Antibody Fv design against a DUF192 domain-containing protein

The target is a DUF192 domain-containing protein from Eubacteriales, and the sequence may represent one domain of it. The site poses a problem of mixed chemistry: its strands and loops place acidic and basic side chains close together, with hydrophobic ones among them. An antibody has to cover the nonpolar surface while accommodating charges of both signs. Every structure and outcome here is computed, and none comes from a binding measurement.

Target sequence: MKIYNVTRDRCLADTAIMSDNFFSRLRGLMGRSSLPSGCCMVIKPCRSIHTMFMRFSLDVLFVDRRNKVVAMVCDLSPFRFSRYIKQACLAIEFPAGSLKSTGTVPGDLIEIMMHK

Starting Fv: VH: QVQLQQSDAELVKPGASVKISCKASGYDFTYVRMHWAKQKPEQGLEWIGYIDPRNGDTKYNEKFKGKATLTADKSSSTAYMQLNSLTSEDSAVYFCKRGRIGHWGQGTTLTVSS VL: DIQMTQSPASLSVSVGETVTITCRASENIYNSLAWYQQKQGKSPQLLVYAANILQDGVPSRFSGSGSGTQYSLKINSLQSEDFGSYYCQHYFSPEGTFGGGTRLEIK

The two are predicted to dock like this:
């Protein structure tokens, strides 16, 4: 399961972990020492992210119900809160630095693809 | 705002070659593949291929290998499609398209007549 | 390559009627499907993406549905400006192919 920027024709992550129940959403990536390169976590539903008790920084995309990027937070350090993104229906967490080389910007179309 | 401005209509003789241009603006040309499509009158759309302007990588529909050649010029933010050995079957409207879906150029009509 | 089969090839209908156009993919495309409207002499314009999401500015009388290999575009209460050609396209892979098209004409 890949996360894909359709607008730019770029793969953002090769492996996505879904976090779609109350406890997995609450826990997120807390306590982990890293997230492997090419991996991400999808948190749905989600309009805000915290990094409390995390051990590494994240790049975060907030995506609306139209599959469009509505906000990005790059290099979000541990022990921080993102602002509340009213339009967002999910968030995608990547290792810090994952998004810079992709050219991803707000307004881009994001899709989850079962593509090799 | 994203814009794709294609070159003017062409009238050419069989056996000639033509080069159609697509000038992009309103986005970073190097971060999005440029696709091309063919449409004959009263017929559907055919995908020709794409070029990745960042590195020049191309992919072609097998039907158009040898017929079409895709290039890109980063400095002018312009994609090109050259069509060779033209026949009446090549008479069509040709579109450039930014990425897999989304914005299309206005089209370039090619007429091949003796 | 993924083949797209679109039907019907043409429709003759009156203003106010409801129209449904269908598109079948030769394999699962995981809702990576777009619908376009094309007026005579113009370039295609995106109506629907991700099978069921309306592009900004598209009237709510348009709706997309489907999953897997079967997809539909529905136009409720057809208006005079809705006549023209309609195409589906998958974008599951870079080689996104188009359906054969549907010409929607005034009866």
């Amino acid at each position: 399961m890949k996360i894909y920027n359709v607008t730019r024709d770029r793969c953002l992550a090769d492996t996505a972990i879904m976090s779609d129940n109350f406890f997995s959403r609450l826990r997120g990536l807390m306590g982990r020492s890293s997230l492997p390169s090419g991996c991400c976590m999808v948190i749905k539903p989600c309009r805000s992210i915290h990094t409390m008790f995390m051990r590494f920084s994240l790049d975060v995309l907030f995506v609306d119900r139209r599959n469009k990027v509505v906000a990005m937070v790059c290099d979000l350090s541990p022990f921080r809160f993102s602002r509340y993104i009213k339009q967002a229906c999910l968030a995608i967490e990547f290792p810090a630095g994952s998004l810079k080389s992709t050219g991803t910007v707000p307004g881009d179309l994001i899709e989850i693809m079962m593509h090799k | 705002q994203v814009q794709l401005q294609q070159s003017d209509a062409e009238l050419v003789k069989p056996g000639a070659s033509v080069k159609i241009s697509c000038k992009a603006s309103g986005y970073d040309f190097t971060y999005v593949r440029m696709h091309w499509a063919k449409q004959k009158p009263e017929q559907g759309l055919e995908w020709i291929g794409y070029i990745d302007p960042r590195n020049g990588d191309t992919k072609y529909n097998e039907k158009f290998k040898g017929k079409a050649t895709l290039t890109a010029d980063k400095s002018s933010s312009t994609a090109y499609m050259q069509l060779n050995s033209l026949t009446s079957e090549d008479s069509a409207v040709y579109f450039c398209k930014r990425g897999r879906i989304g914005h299309w150029g206005q089209g370039t009509t090619l007429t091949v007549s003796s | 390559d993924i083949q797209m089969t679109q039907s019907p090839a043409s429709l003759s209908v009156s203003v106010g009627e409801t129209v449904t156009i269908t598109c079948r993919a030769s394999e699962n495309i995981y809702n990576s499907l777009a619908w376009y409207q094309q007026k005579q002499g113009k370039s295609p314009q995106l109506l629907v993406y991700a099978a069921n999401i309306l592009q900004d500015g598209v009237p709510s009388r348009f709706s997309g549905s489907g999953s897997g290999t079967q997809y539909s575009l529905k136009i409720n209460s057809l208006q005079s400006e809705d006549f023209g050609s309609y195409y589906c396209q998958h974008y599951f892979s870079p080689e996104g192919t188009f359906g054969g098209g549907t010409r929607l004409e005034i009866k």

Numbering is sequential along each chain and follows no antibody scheme. Antibody residues are labelled VH or VL. Each round is compared with the parent, meaning the best design up to that point.

Round 1. Mutating VH arginine 54 to leucine and VL tyrosine 30 to phenylalanine is predicted to destabilize the complex. In the parent, VH Arg54 in CDR-H2 lies near the like charge of target Arg10, and VL Tyr30 in CDR-L1 rests against target Met114. Removing a repulsion while keeping an aromatic ring looks harmless, but the variant cannot be placed reliably on the target, and the old contacts do not explain why.

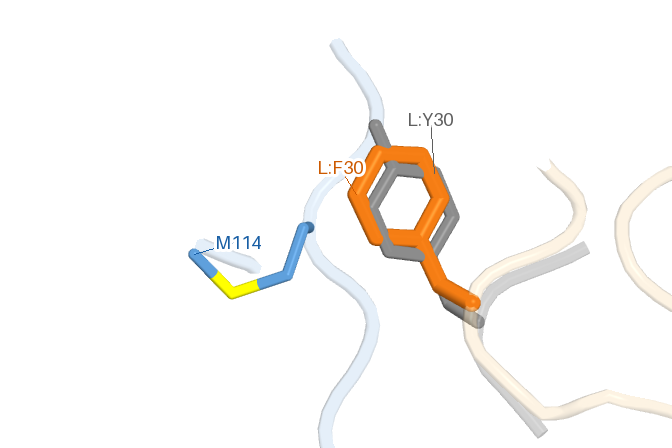
VL tyrosine 30 to phenylalanine beside target Met114, with the old side chain in gray, the new one in orange and target residues in blue. Each close-up shows one of several predicted models, with close polar atoms joined by dashes; only those that persist from model to model count as bonds in the text.

Round 2. VH arginine 33 to proline, VH arginine 54 to alanine, VL tyrosine 30 to glycine and VL tyrosine 91 to phenylalanine are together predicted to destabilize the complex. No dependable binding geometry emerges. The set removes the groups behind the VH Arg33 salt bridge to target Asp9, the VL Tyr30 contact with target Met114 and the VL Tyr91 hydrogen bond to target Glu111. Any of these losses could outweigh having fewer positive charges near target Arg10.

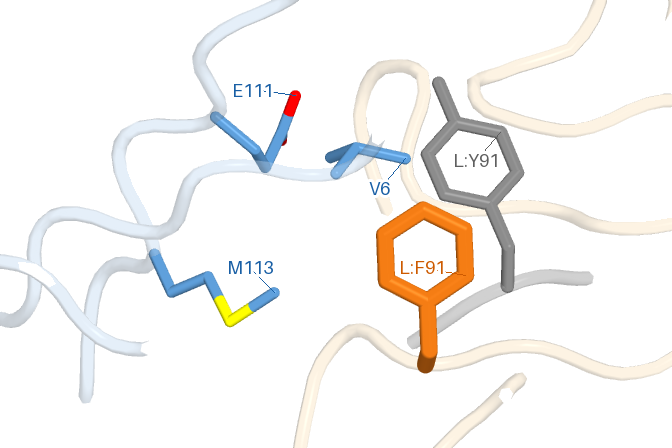
VL tyrosine 91 to phenylalanine, with target Val6, Glu111 and Met113.

Round 3. With VH arginine 100 to aspartate and VL phenylalanine 92 to leucine, the predicted result is a destabilized complex. The parent's VH Arg100, in CDR-H3, hydrogen bonds to target Tyr4 and forms a salt bridge with target Asp9, while VL Phe92, in CDR-L3, leans on target Met114. The variant's placement is uncertain. An aspartate facing another aspartate is a plausible cause, though the leucine may contribute.

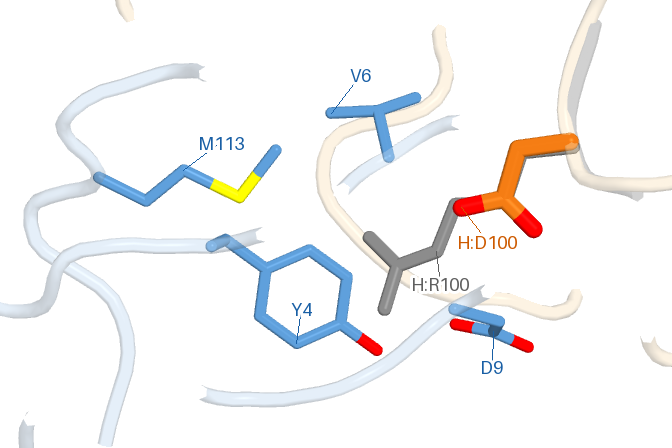
VH arginine 100 to aspartate, overlaid on the parent's pose, with target Tyr4, Val6, Asp9 and Met113.

Round 4. VH arginine 33 to lysine, on its own, is predicted to stabilize the complex. The arginine, in CDR-H1, forms a salt bridge with target Asp9 but also sits near target Arg10. The lysine keeps neither interaction. It lies against target Asp9, hydrogen bonds to that residue's backbone and makes a main-chain hydrogen bond with the backbone of target Arg8. VH Arg54 also gains a hydrogen bond to the backbone of target Ser101. The slimmer cation probably lets the loop seat better with less repulsion. This variant becomes the parent.

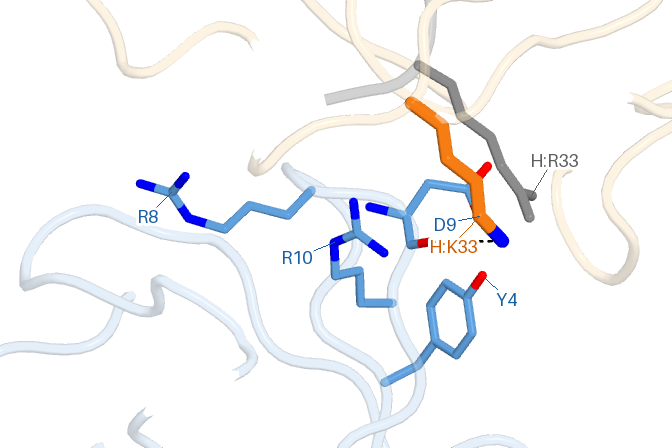
VH arginine 33 to lysine, with target Tyr4, Arg8, Asp9 and Arg10.

Round 5. Combining VL leucine 54 to phenylalanine with VL phenylalanine 92 to proline is predicted to destabilize the complex. Both parent residues use their backbones: VL Leu54, in CDR-L2, hydrogen bonds to target Arg66, and VL Phe92 to target His115, while its ring covers target Met114 and His115. Proline lacks an amide hydrogen and restricts the loop, which may matter, but the variant's geometry is too uncertain to tell.

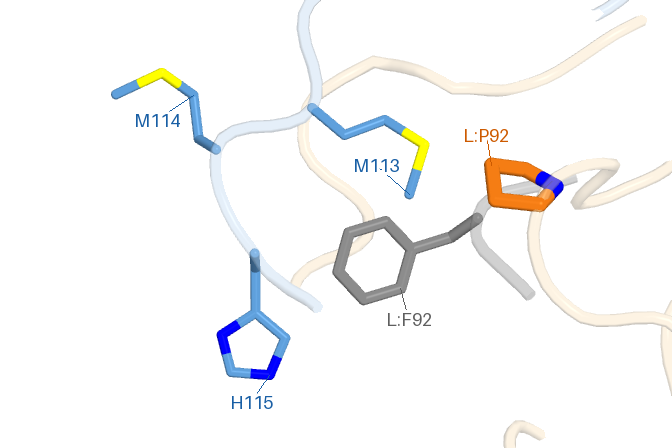
VL phenylalanine 92 to proline, with target Met113, Met114 and His115.

Round 6. VH tyrosine 31 to asparagine, VH arginine 54 to tyrosine, VH glycine 102 to isoleucine and VL glutamine 55 to asparagine are predicted to leave the stability of the complex about unchanged. VH Asn31 keeps a backbone hydrogen bond to target Arg10 but loses the ring's contact with target Thr102 and Gly103. VH Tyr54 sheds both the repulsion with target Arg10 and the bond to target Ser101, and VH Lys33 loses its bond to the target Asp9 backbone. In exchange, VH Ile102 reaches target Thr7 and Leu109, where glycine made no lasting contact. VL position 55 only grazes target Arg66 either way. Gains and losses appear to cancel, and the parent stays.

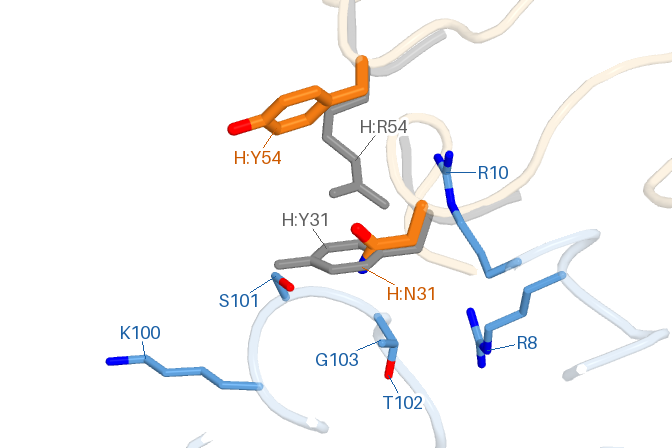
VH tyrosine 31 to asparagine and VH arginine 54 to tyrosine, with target Arg8, Arg10, Ser101, Thr102 and Gly103.

Round 7. The pairing of VH lysine 33 to phenylalanine and VL leucine 54 to valine is predicted to destabilize the complex severely. No credible pose remains. A rigid nonpolar ring seems ill suited to the lysine's polar niche at target Arg8 and Asp9, although valine could also disturb the VL backbone bond to target Arg66.

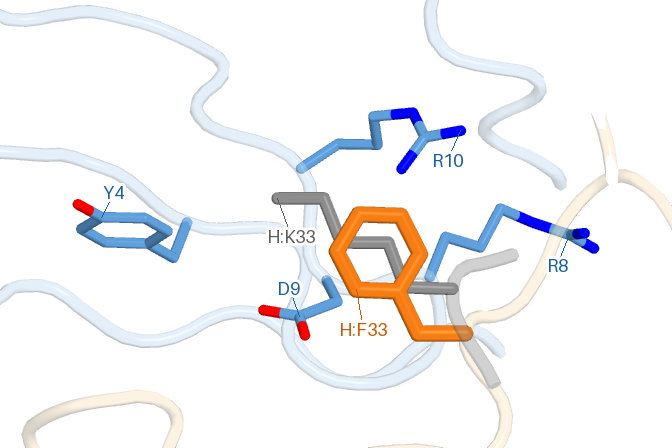
VH lysine 33 to phenylalanine, with target Tyr4, Arg8, Asp9 and Arg10.

Round 8. The single mutation VL serine 32 to glutamate is predicted to destabilize the complex. In this parent the CDR-L1 serine only brushes target Glu111 and Met113. Glutamate makes fuller contact with both, but brings its carboxylate close to that of target Glu111. Repulsion probably costs more than the added contact returns.

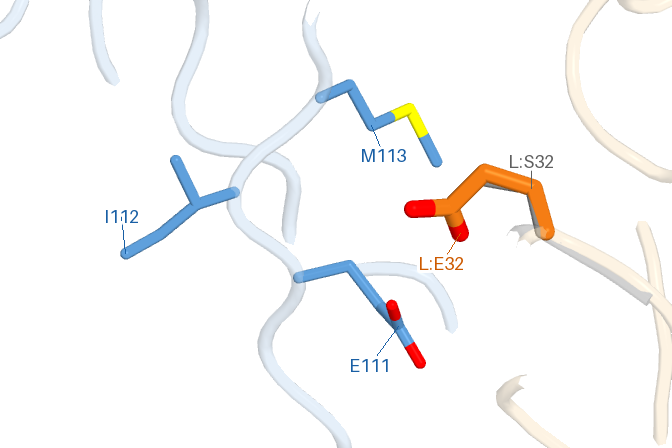
VL serine 32 to glutamate, with target Glu111, Ile112 and Met113.

Round 9. For VH glycine 99 to asparagine, a large destabilization of the complex is predicted. This CDR-H3 glycine makes only glancing contact with target Val6, Thr7 and Asp9, yet replacing it alone leaves the Fv without a well-defined position. There may be no room for a side chain, or the loop may need a backbone conformation that glycine adopts most easily.

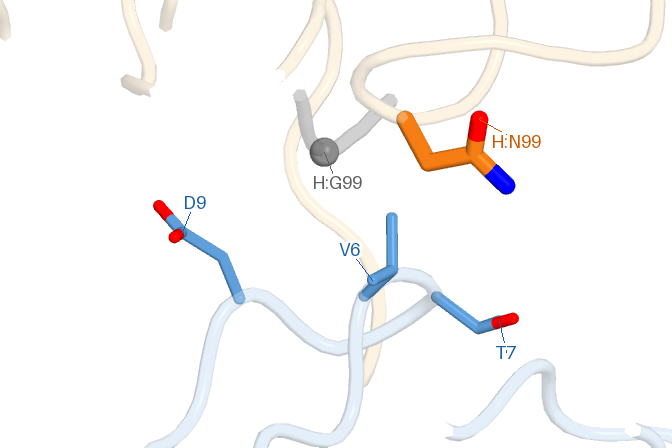
VH glycine 99 to asparagine, with target Val6, Thr7 and Asp9.

Round 10. VL serine 32 to tyrosine plus VL tyrosine 49 to lysine is predicted to destabilize the complex greatly. The parent's VL Tyr49, a framework residue, lies against target Leu109 and hydrogen bonds to the backbone of target Arg66. Lysine would trade that ring for a positive charge near a basic patch, while VL Tyr32 could crowd target Glu111 and Met113. Without a trustworthy pose, both remain conjectures.

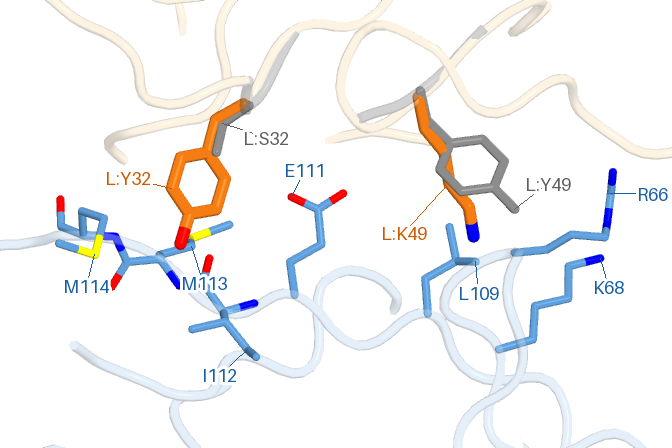
VL serine 32 to tyrosine and VL tyrosine 49 to lysine, overlaid on the parent's pose, with target Arg66, Lys68, Leu109, Glu111 and Met113.

Round 11. VH valine 32 to alanine, VH arginine 54 to lysine, VH arginine 98 to serine and VL phenylalanine 92 to isoleucine are together predicted to stabilize the complex greatly. VH Ala32 retains contact with target Arg8. VH Lys54 keeps the bond to the target Ser101 backbone and no longer crowds target Arg10. VH Ser98, like the arginine, merely skims target Thr7. VL Ile92 still touches target His115, but gives up the backbone bond to it and the contact with target Met114. Meanwhile VH Arg100 settles against target Val6 and forms a backbone-to-backbone hydrogen bond with it. Smaller side chains may let CDR-H3 seat more closely, though no single mutation can be credited. All four pass into the new parent.

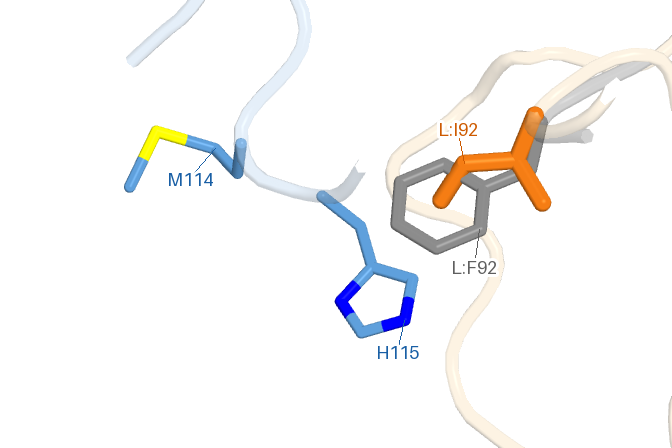
VL phenylalanine 92 to isoleucine, with target Met114 and His115.

Round 12. Changing VL isoleucine 53 to arginine and VL isoleucine 92 back to phenylalanine is predicted to destabilize the complex. VL Arg53, in CDR-L2, exchanges the isoleucine's contact with target Arg66 for a hydrogen bond to the backbone of target Arg65. VL Phe92 regains target Met114, but VH Arg100 loses its packing against target Val6. A cation beside these target arginines may be costly, although this pair does not isolate it.

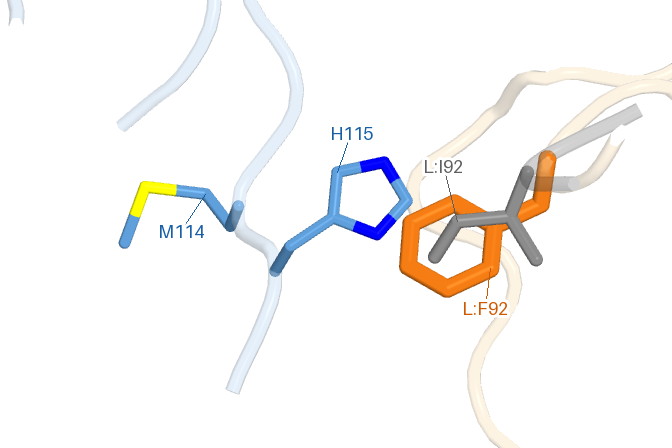
VL isoleucine 92 to phenylalanine, with target Met114 and His115.

Round 13. Taken together, VH serine 98 back to arginine and VL proline 94 to aspartate are predicted to stabilize the complex. The direct contacts do not explain this: VH Arg98 approaches the like charge of target Arg8, and VL Asp94, like the proline, is at the fringe of target Asp9. Elsewhere, VH Tyr31 gains contact with target Ser101 and VL Ser32 hydrogen bonds to target Glu111, which suggests an indirect adjustment of the loops. Both mutations are carried forward.

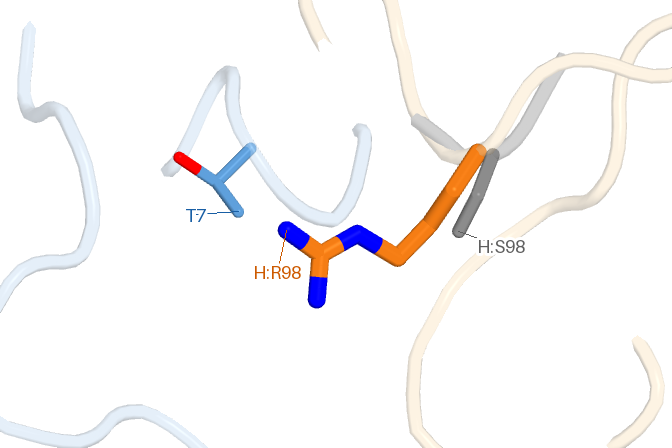
VH serine 98 to arginine, with target Thr7.

Round 14. VH alanine 32 to proline with VH glycine 99 to arginine is predicted to destabilize the complex sharply. In the parent, the alanine rests on target Arg8 and the glycine skirts target Val6 through Asp9. The variant finds no convincing pose. This fits the need for glycine inferred in round 9, though proline may also distort CDR-H1.

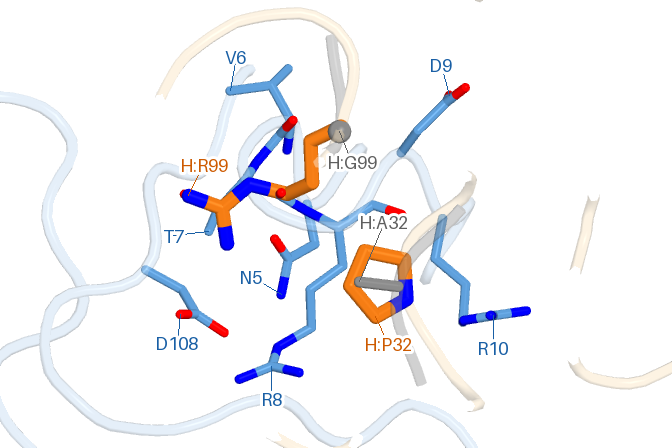
VH glycine 99 to arginine and VH alanine 32 to proline, overlaid on the parent's pose, with target Val6, Thr7, Arg8, Asp9 and Arg10.

Round 15. Tested alone, VL isoleucine 92 to phenylalanine is predicted to have essentially no effect on the stability of the complex. The isoleucine now lies against target Met113. Phenylalanine instead covers target Met114 and His115 and restores the backbone bond to the latter, while VL Ser32 loses its bond to target Glu111. The apparently even trade points to VL Arg53 as the likelier liability in round 12, although the parent differed then. Isoleucine stays.

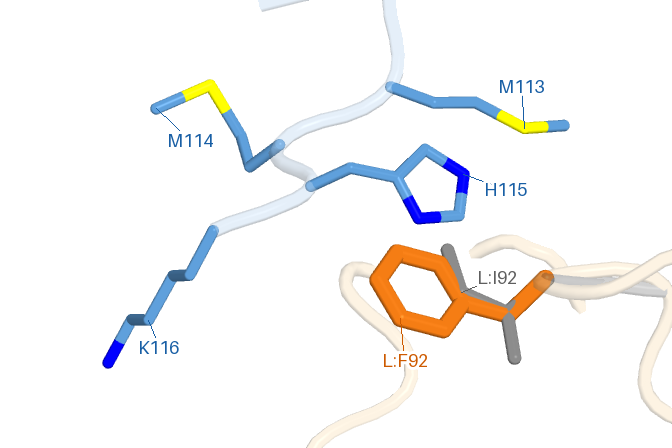
VL isoleucine 92 to phenylalanine, with target Met113, Met114, His115 and Lys116.

Round 16. When VH histidine 35 to tyrosine joins VH glycine 99 to glutamine, the complex is predicted to be strongly destabilized. VH His35, in CDR-H1, hydrogen bonds to target Asp9 in the parent, and the longer tyrosine may not fit there. The variant cannot be positioned with any certainty, as with every other replacement of VH Gly99, so the histidine's own importance is unresolved.

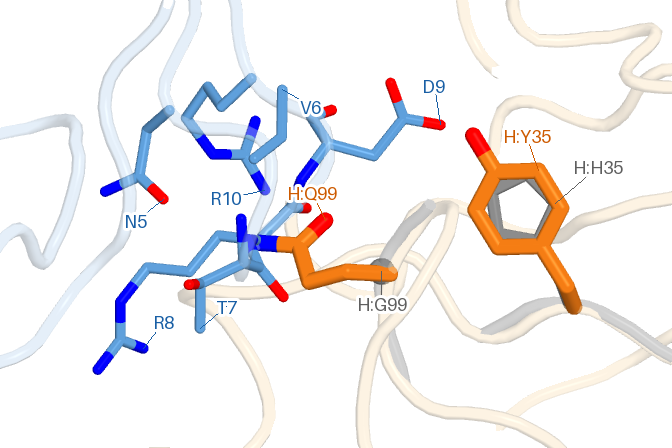
VH glycine 99 to glutamine and VH histidine 35 to tyrosine, overlaid on the parent's pose, with target Val6, Thr7, Arg8, Asp9 and Arg10.

Round 17. VH lysine 54 back to arginine and VH isoleucine 101 to tyrosine are predicted to destabilize the complex substantially. Both cations at VH position 54 lie near target Arg10 in this background, but the arginine loses the bond to the target Ser101 backbone. VH Tyr101, in CDR-H3, keeps contact with target Val6, loses target Leu109 and hydrogen bonds to target Glu111, while VL Ser32 ceases to do so. The new bond and the relief of repulsion between VH Arg98 and target Arg8 apparently fail to repay these losses.

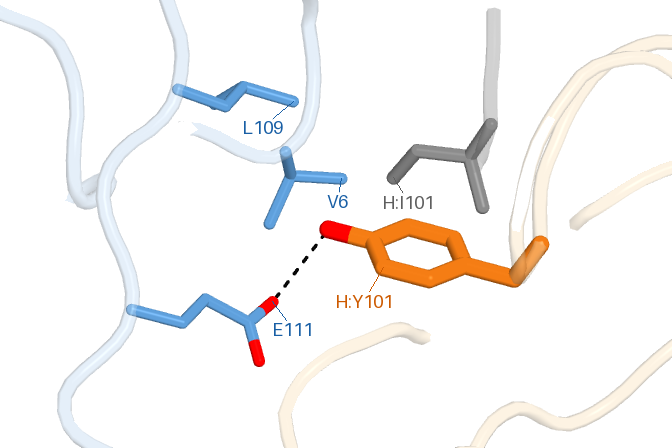
VH isoleucine 101 to tyrosine, with target Val6, Leu109 and Glu111.

The best design overall comes from round 13. Its modelled interface is well defined, and the complex is predicted to be far more stable than the starting one. It carries VH valine 32 to alanine, VH arginine 33 to lysine, VH arginine 54 to lysine, VL phenylalanine 92 to isoleucine and VL proline 94 to aspartate.

Final Fv: VH: QVQLQQSDAELVKPGASVKISCKASGYDFTYAKMHWAKQKPEQGLEWIGYIDPKNGDTKYNEKFKGKATLTADKSSSTAYMQLNSLTSEDSAVYFCKRGRIGHWGQGTTLTVSS VL: DIQMTQSPASLSVSVGETVTITCRASENIYNSLAWYQQKQGKSPQLLVYAANILQDGVPSRFSGSGSGTQYSLKINSLQSEDFGSYYCQHYISDEGTFGGGTRLEIK

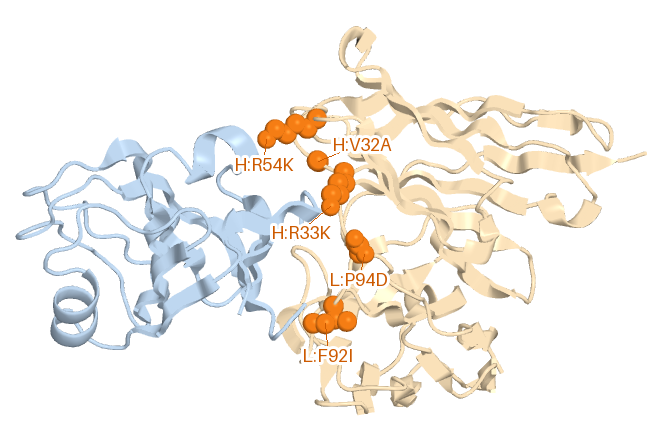
The whole final complex, with the target in pale blue, the Fv in pale orange and side chains that differ from the start as orange spheres.

The predictions favor a VH that grips target Val6 through Arg10 with both backbone and side-chain bonds. The best-supported choices, each tested alone, are lysine over arginine at VH position 33 and keeping glycine at VH position 99. In the final model, VH Arg100 and His35 engage target Asp9, VH Asp52 pairs with target Arg10, and a small VH Ala32 meets target Arg8. VH Tyr31 and Lys54 reach the target helix at Ser101, and the aliphatic VH Ile101 covers target Val6 and Leu109.

On the VL side, the models favor neutral hydrogen-bond donors, Ser32 and Tyr91, facing target Glu111. VL Tyr49 and Ile53 supply nonpolar contact at target Leu109 and Arg66, and VL Asp56 offers an acid to target Arg66 and Lys68. VL Tyr30 covers target Met114, and VL position 92 accepts isoleucine or phenylalanine.

The predictions argue most directly against a side chain at VH position 99 and an acid at VL position 32. From combined mutations only, they also discourage an acid at VH position 100, cations at VL positions 49 and 53, aromatic rings at VH positions 33, 35 and 101, and proline at VH positions 32 and 33 or VL position 92.